The target was a STAS/SEC14 domain-containing protein from Bdellovibrio, or possibly one domain of it, with the sequence: MKDDNKLIRKKEFAMLKVTAEHPEFKYIEILVDGDISKDSVVPLLNLIQKRIDDWGEVSVLEEVRDIGKIELAAFWKDLRFGIKNLKKIPKAAIVTDIHWVKNVSNFFDPIVGTDIEVFTRKELDQARAWLAEKEPDEATINKTSGLRNP

The starting design was a 92-residue minibinder: DEELDEAIAELAKRVREFAKDEETLDIGLTAFIIAAIAAHHGVSPKRIIDTFQEFFDEVRAAPPEEVDEAMDAFVAKMEELIEEEEEEEEEQ

Computed backbone of the complex, before any changes:
């Protein structure tokens, strides 16, 4: 039994990790809080690929609290591979109060095939609701209506 | 803060000008993320934009098999700039 309360006691040392999975809605929750290394990025990319294989697609909730040092030379090829895989990620909820992360995410949205929506950290539950559309009518999309019109 | 927003917008513009197909788009977006990280760590917008554009010019001039080498050099330069900013902050 993995204790839900214990999922985050290691996060003060692990700075990029999956904190929850929601198979019924085909999305995972990812936390970014500190330094980012190849040792954390590669397993995340592997899990994303595995869930694409298992579920046919995977959406993500990425909560960005803090971004520390990043080992760019060690993993830029993995980063590029991750960018190519954005085509297999239908929705990405970016939950952050960091302004430049919002700006970068908004730039990606019209360019990649992923429907990217940015939420403040106080709006975490709204981000979850957006990803967990179980019986969408017109997607009673009161929260983000009209923005994804193809 | 305003300066950072303007830098992100300028980088975005340069990605749009650079990306002519799926391959150059993937390269451009990768470089964009790297540049945004450098900006987050305090590298000045001018240095970032200049380095970013030099990278794009190099990739456009390079044969396809040399693109990874160009990216290695770009990443190494950005890491160098980040380290220089960290050293300057410690001395202030």

The site comprised a largely hydrophobic surface formed by the target's helical stretches Leu72–Lys87 and His99–Phe108, bordered by loop residues Ile67–Glu71, Ile111 and Val112. The binder met it with its first, second and fourth helices. All structures and effects on binding described here were computed, and none was measured. Each step made one or more swaps in the template, the best design up to that point.

## Step 1: A36R

The binder's Ala36, in helix 2, rested against the target's Trp100. A36R was predicted to be harmful and was discarded. Arginine still reached Trp100, but the binder's Val15 and Phe32 lost the target's Phe107 and Val104, respectively, suggesting that the long, charged side chain disturbed nearby packing.

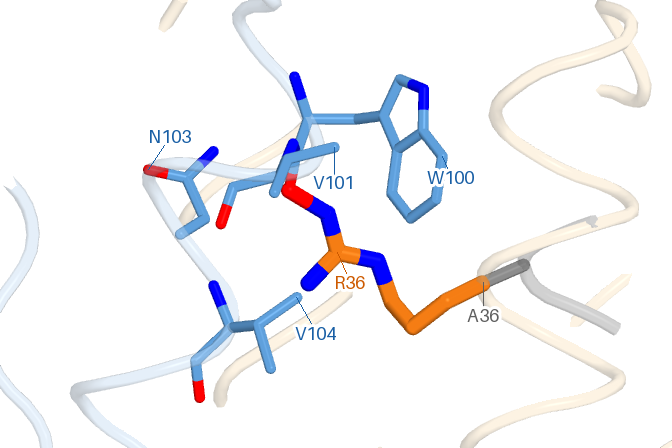
A36R beside the target's Trp100, Val101, Asn103 and Val104, with the old side chain gray, the new one orange and target residues blue. In every panel, a dashed line is a polar contact in that particular model; the discussion ignores those that don't recur across predictions.

## Step 2: L4I

Leu4, in the binder's first helix, also lay against the target's Trp100. Its swap to isoleucine was predicted to be harmless, though without benefit, and the template stood. The contact survived, so either hydrophobic isomer seemed to suit the ring.

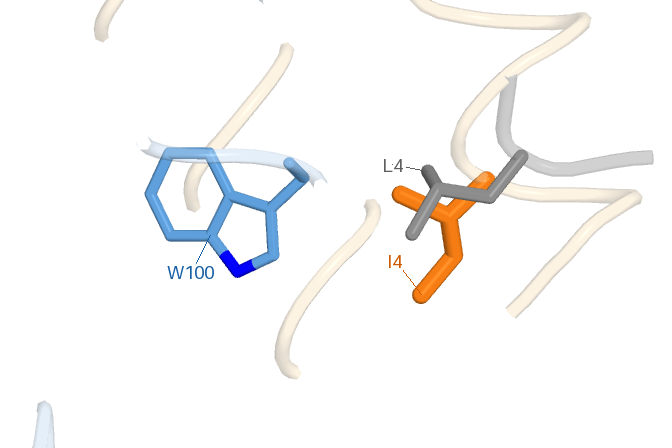
L4I beside the target's Trp100.

## Step 3: V75A

In helix 4, the binder's Val75 touched the target's Leu72, Ala73 and Trp76. V75A was predicted to be helpful and entered the template. Alanine kept Leu72 and Ala73 while giving up Trp76. The smaller side chain may have let the helix settle more comfortably on the target.

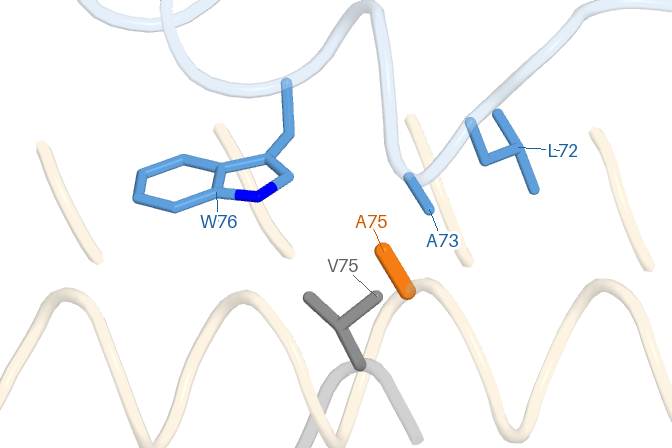
V75A with the target's Leu72, Ala73 and Trp76.

## Step 4: A75I/A76E

The binder's Ala75 contacted the target's Leu72 and Ala73, while its neighbour Ala76 only grazed Ala73. A75I/A76E was predicted to be very harmful and was dropped. Isoleucine reached the target's Trp76 and glutamate found no steady partner, while the binder's Thr30 lost the target's Leu79 and Arg80. Renewed bulk at position 75 was a plausible cause, although the glutamate may have contributed.

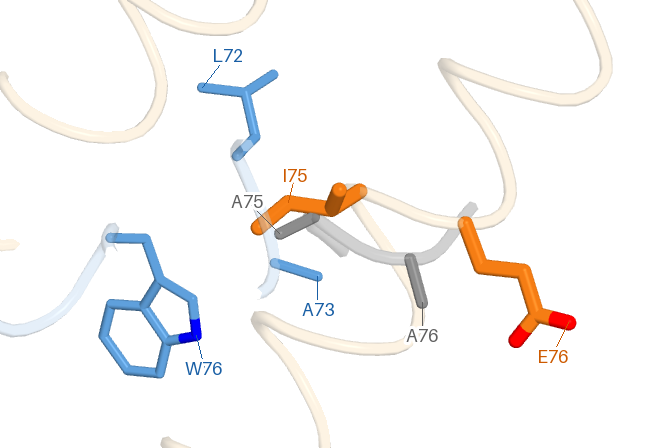
A75I/A76E with the target's Leu72, Ala73 and Trp76.

## Step 5: E79D

The binder's Glu79 hydrogen-bonded to the backbone of the target's Leu72 and Ala73 and leaned on Leu72. Shortening it to aspartate was predicted to be helpful, and E79D was kept. Aspartate preserved these interactions and added contact with the target's Glu71. It probably presented the same carboxylate to the backbone with less flexibility to lose.

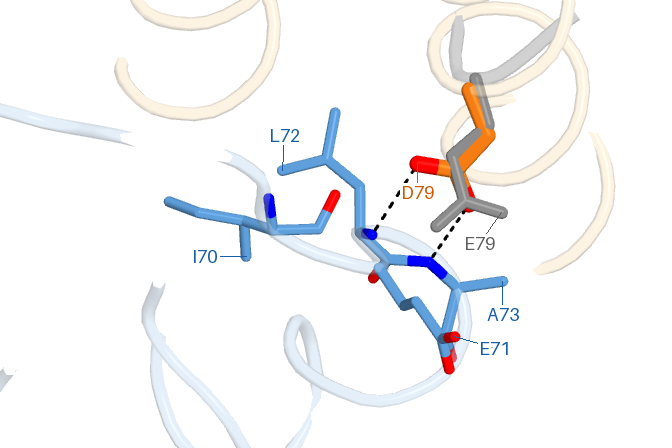
E79D with the target's Ile70, Glu71, Leu72 and Ala73.

## Step 6: A9D

Ala9, in the binder's first helix, had no lasting contact with the target. A9D was predicted to be neutral and was not retained. Aspartate made no contact either, consistent with a position outside the interface.

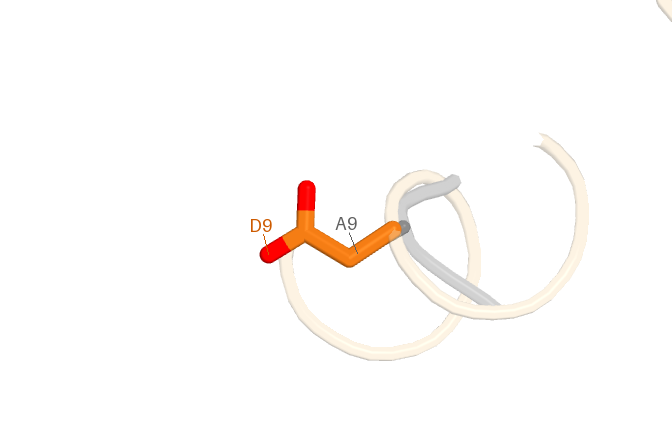
A9D, with no target residue near enough to be drawn.

## Step 7: T30F/H41V

The binder's Thr30 sat against the target's Leu79 and Arg80, and His41 hydrogen-bonded to the backbone of the target's Gly68. Together, the swaps were predicted to be severely harmful and were rejected. Phenylalanine touched the target's Trp76 instead of threonine's partners, and valine, whose side chain cannot hydrogen-bond, lost the loop. Either crowding or the missing bond could have been responsible.

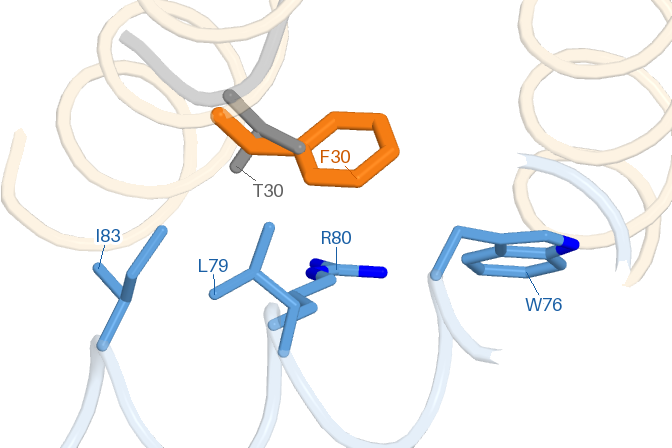
T30F with the target's Trp76, Leu79, Arg80 and Ile83.

## Step 8: V15L

The binder's Val15 packed against the target's Phe107. V15L was predicted to make no real difference, so valine stayed. Leucine held the same ring while the binder's Leu29 lost it, perhaps an even trade.

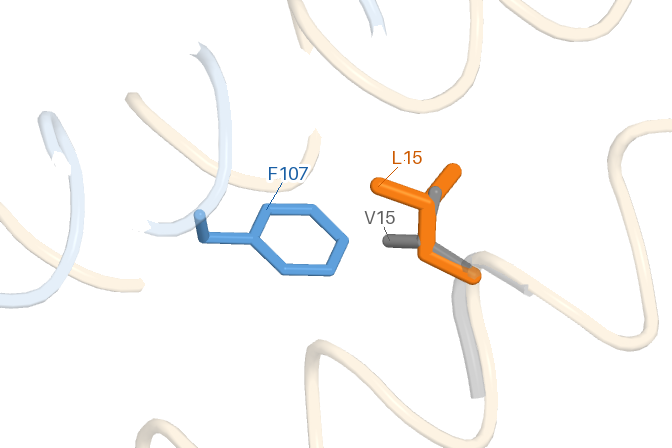
V15L beside the target's Phe107.

## Step 9: I27L

Ile27 of the binder only brushed the target's Arg80. The swap to leucine was predicted to be harmless but no improvement, and was left out. Leucine settled against Arg80, yet a nonpolar contact with this flexible, charged residue apparently counted for little.

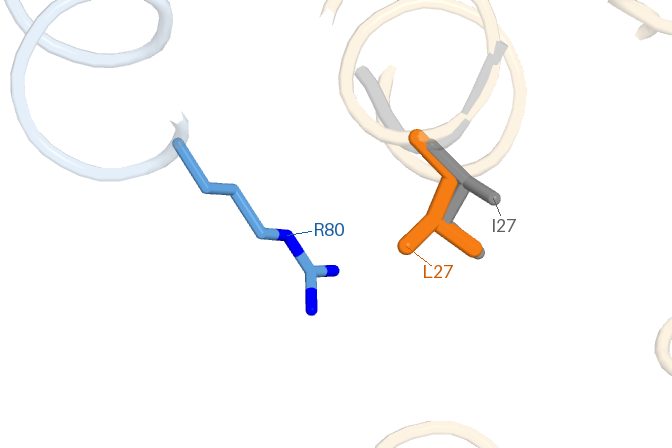
I27L beside the target's Arg80.

## Step 10: D26E/M78L

Both binder residues made only marginal contact, Asp26 with the target's Ile83 and Lys84, and Met78 with its Leu72. D26E/M78L was predicted to be helpful, and both swaps joined the template. The longer glutamate formed a salt bridge with the target's Arg80 and lay along Lys84, while leucine packed against Leu72. Charge pairing and hydrophobic fit were both plausible gains, but neither swap was tested alone.

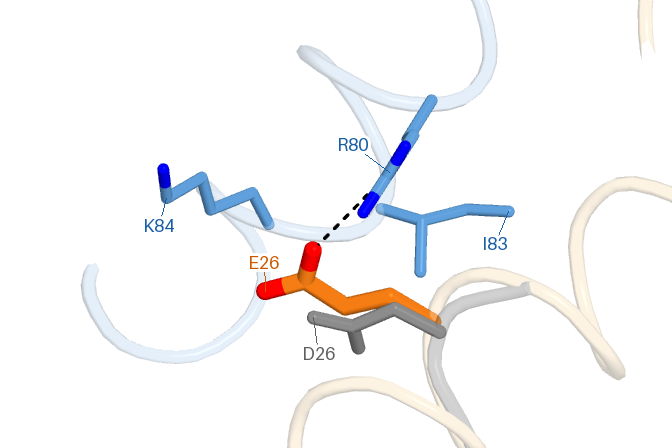
D26E with the target's Arg80, Ile83 and Lys84.

## Step 11: A12Q/I33V

The binder's Ala12 touched the target's Phe107, and Ile33 touched its Leu79 and Phe108. This pair was predicted to be neutral and was not adopted. Both new residues kept their predecessors' partners, suggesting that the slightly smaller valine still filled the hydrophobic patch adequately.

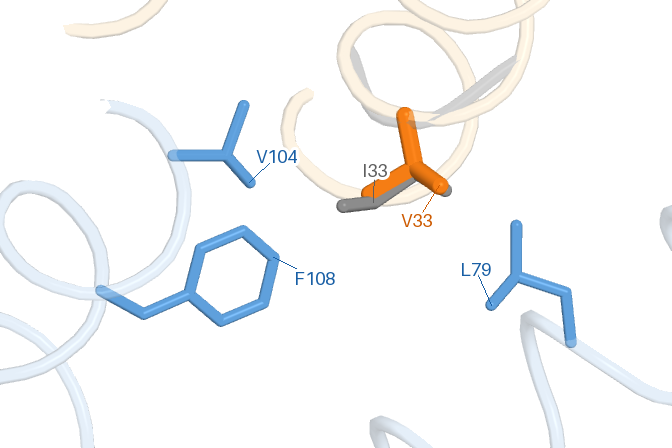
I33V with the target's Leu79, Val104 and Phe108.

## Step 12: L4A/T30Y

The binder's Leu4 covered part of the target's Trp100, and Thr30 now contacted its Trp76, Leu79 and Arg80. L4A/T30Y was predicted to be highly harmful, leaving the template unchanged. Alanine fell short of Trp100, tyrosine lost Arg80, and the binder's Leu29 and Ile33 lost hydrophobic contacts. As in step 7, a ring at position 30 may have been too bulky, but again a second swap shared the suspicion.

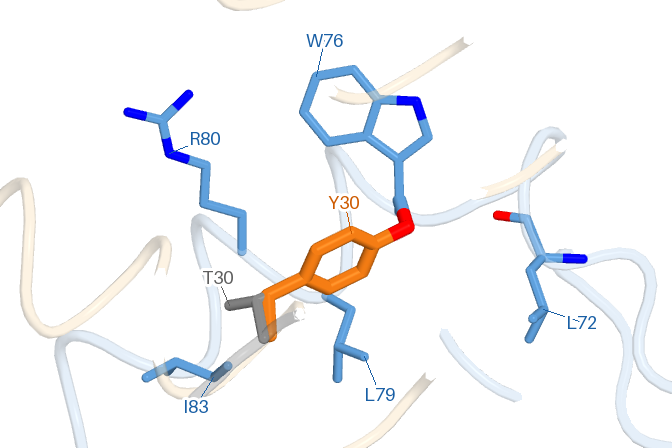
T30Y with the target's Leu72, Trp76, Leu79, Arg80 and Ile83.

## Step 13: A75K

By now the binder's Ala75 nestled against the target's Leu72, Ala73 and Trp76. Lysine here was predicted to be very harmful and was discarded. It retained only Leu72, which the binder's Leu78 no longer reached. With steps 3 and 4, this suggested a tight, nonpolar space best served by a small residue.

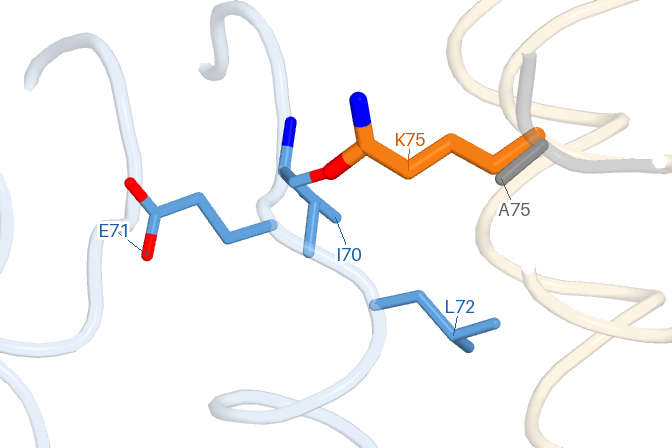
A75K with the target's Ile70, Glu71 and Leu72, the old binder overlaid on the new pose.

## Step 14: F32Y/A36K

The binder's Phe32 lay among the target's Val104, Phe107 and Phe108, with Ala36 one turn away at the target's Trp100. F32Y/A36K was predicted to be strongly harmful and went no further. Tyrosine kept only Phe108, while lysine still touched Trp100. A hydroxyl may have suited this greasy patch poorly, and lysine may have repeated arginine's problem from step 1. Their shares could not be separated.

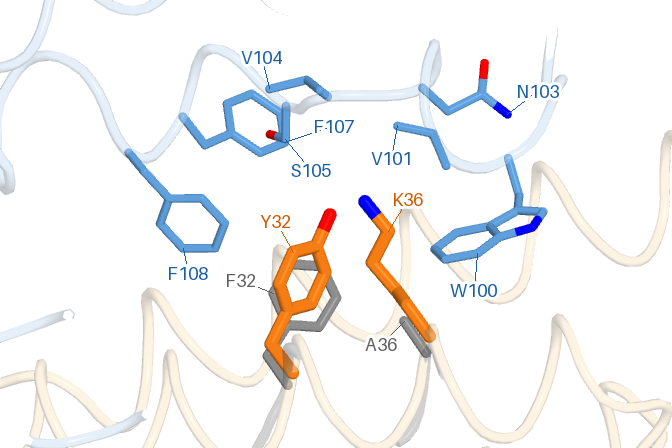
F32Y/A36K amid the target's Trp100, Val104, Phe107, Phe108 and neighbouring residues.

## Step 15: A12Q

The binder's Ala12, which touched the target's Phe107, was next swapped alone. A12Q was predicted to be harmless, with no gain to carry forward. Glutamine kept Phe107 and hydrogen-bonded to the backbone of the target's Asn103, but the binder's Ile8 lost the target's Val104, possibly cancelling any benefit.

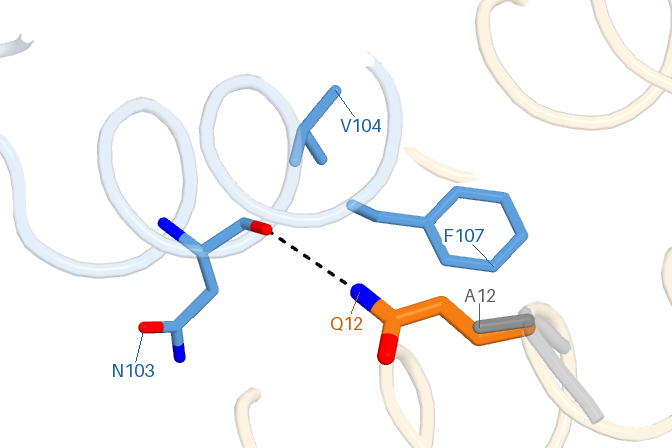
A12Q with the target's Asn103, Val104 and Phe107.

## Step 16: L29P

Leu29, within the binder's second helix, spanned the target's Ile83, Phe107 and Phe108. Proline was predicted to be severely harmful and was rejected. It lost Ile83, and the salt bridge from the binder's Glu22 to the target's Lys87 disappeared. Lacking a backbone amide hydrogen, proline probably distorted this central helix.

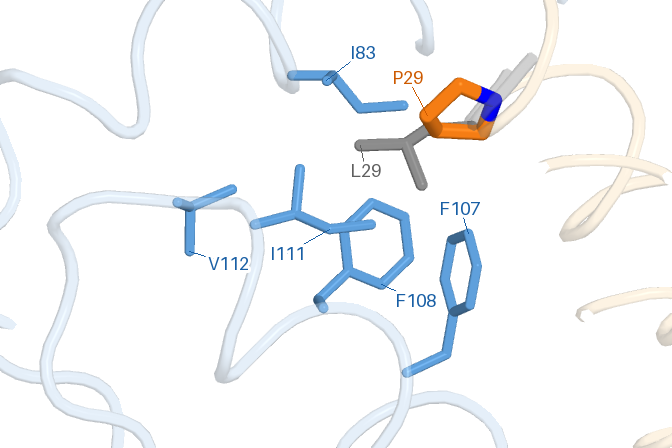
L29P with the target's Ile83, Phe107, Phe108, Ile111 and Val112.

## Step 17: I34H/H41R

The binder's Ile34 contacted the target's Leu72 and Trp76, while His41 bonded to the backbone of its Gly68. The double swap was predicted to be harmful and was set aside. His34 kept both partners, reached the target's Leu79 and hydrogen-bonded to the Leu72 backbone. Arg41, however, only skimmed the target's loop, and the binder's His40 lost the target's Ile67. The loosened loop may have outweighed the new contacts, although a polar residue at 34 could also have been costly.

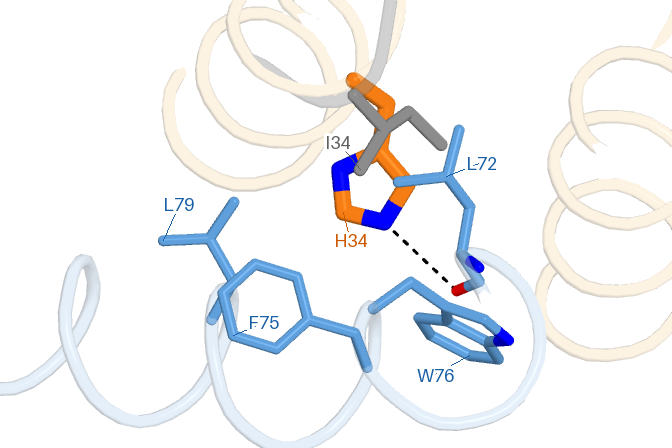
I34H with the target's Leu72, Phe75, Trp76 and Leu79.

## Step 18: T30V

The binder's Thr30 lay against the target's Trp76, Leu79 and Arg80. T30V was predicted to be neutral, and threonine remained. The similarly shaped valine kept these partners and added the target's Ile83, suggesting that compact shape mattered more than the hydroxyl.

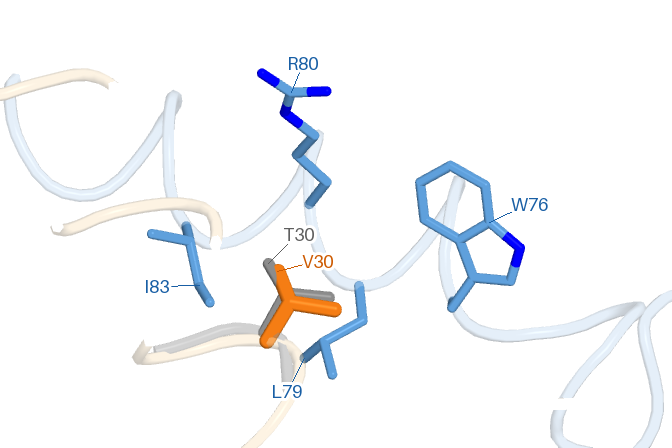
T30V with the target's Trp76, Leu79, Arg80 and Ile83.

## The resulting design

The best design carried D26E/V75A/M78L/E79D and was predicted to be far better than the start, with a confidently modelled interface. Its sequence was: DEELDEAIAELAKRVREFAKDEETLEIGLTAFIIAAIAAHHGVSPKRIIDTFQEFFDEVRAAPPEEVDEAMDAFAAKLDELIEEEEEEEEEQ

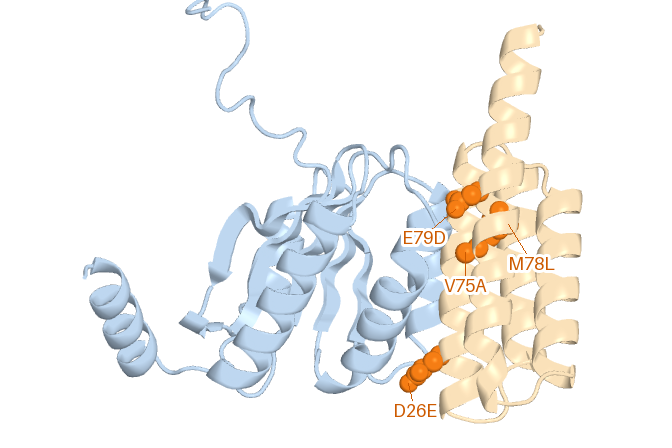
The whole final complex, with the target pale blue, the binder pale orange and the side chains that differ from the start as orange spheres.

## What the predictions favored

The predictions favored an intact second helix laying hydrophobic side chains across the target. The binder's Leu29, Phe32 and Ile33 covered the patch around the target's Phe108, and Ile34 and Ile37 met its Leu72. From helix 1, leucine or isoleucine at position 4 suited the target's Trp100, and valine or leucine at 15 suited its Phe107. Close approaches called for compact binder residues: alanine at 36 and 75, and threonine or valine at 30.

Around this core, the favored binder had Asp79, His40 and His41 hydrogen-bonding to the target's backbone between Ile67 and Ala73, and Glu22, Glu26 and Asp68 pairing with the target's Lys87 or Arg80. Glu26 and the hydrophobic Leu78 were supported only as a pair.

The clearest things to avoid in the binder were proline at 29 and long, positively charged residues at 36 or 75. Aromatic rings at 30, tyrosine at 32, alanine at 4 and replacement of His41 were also suspect, though each was seen only alongside another swap.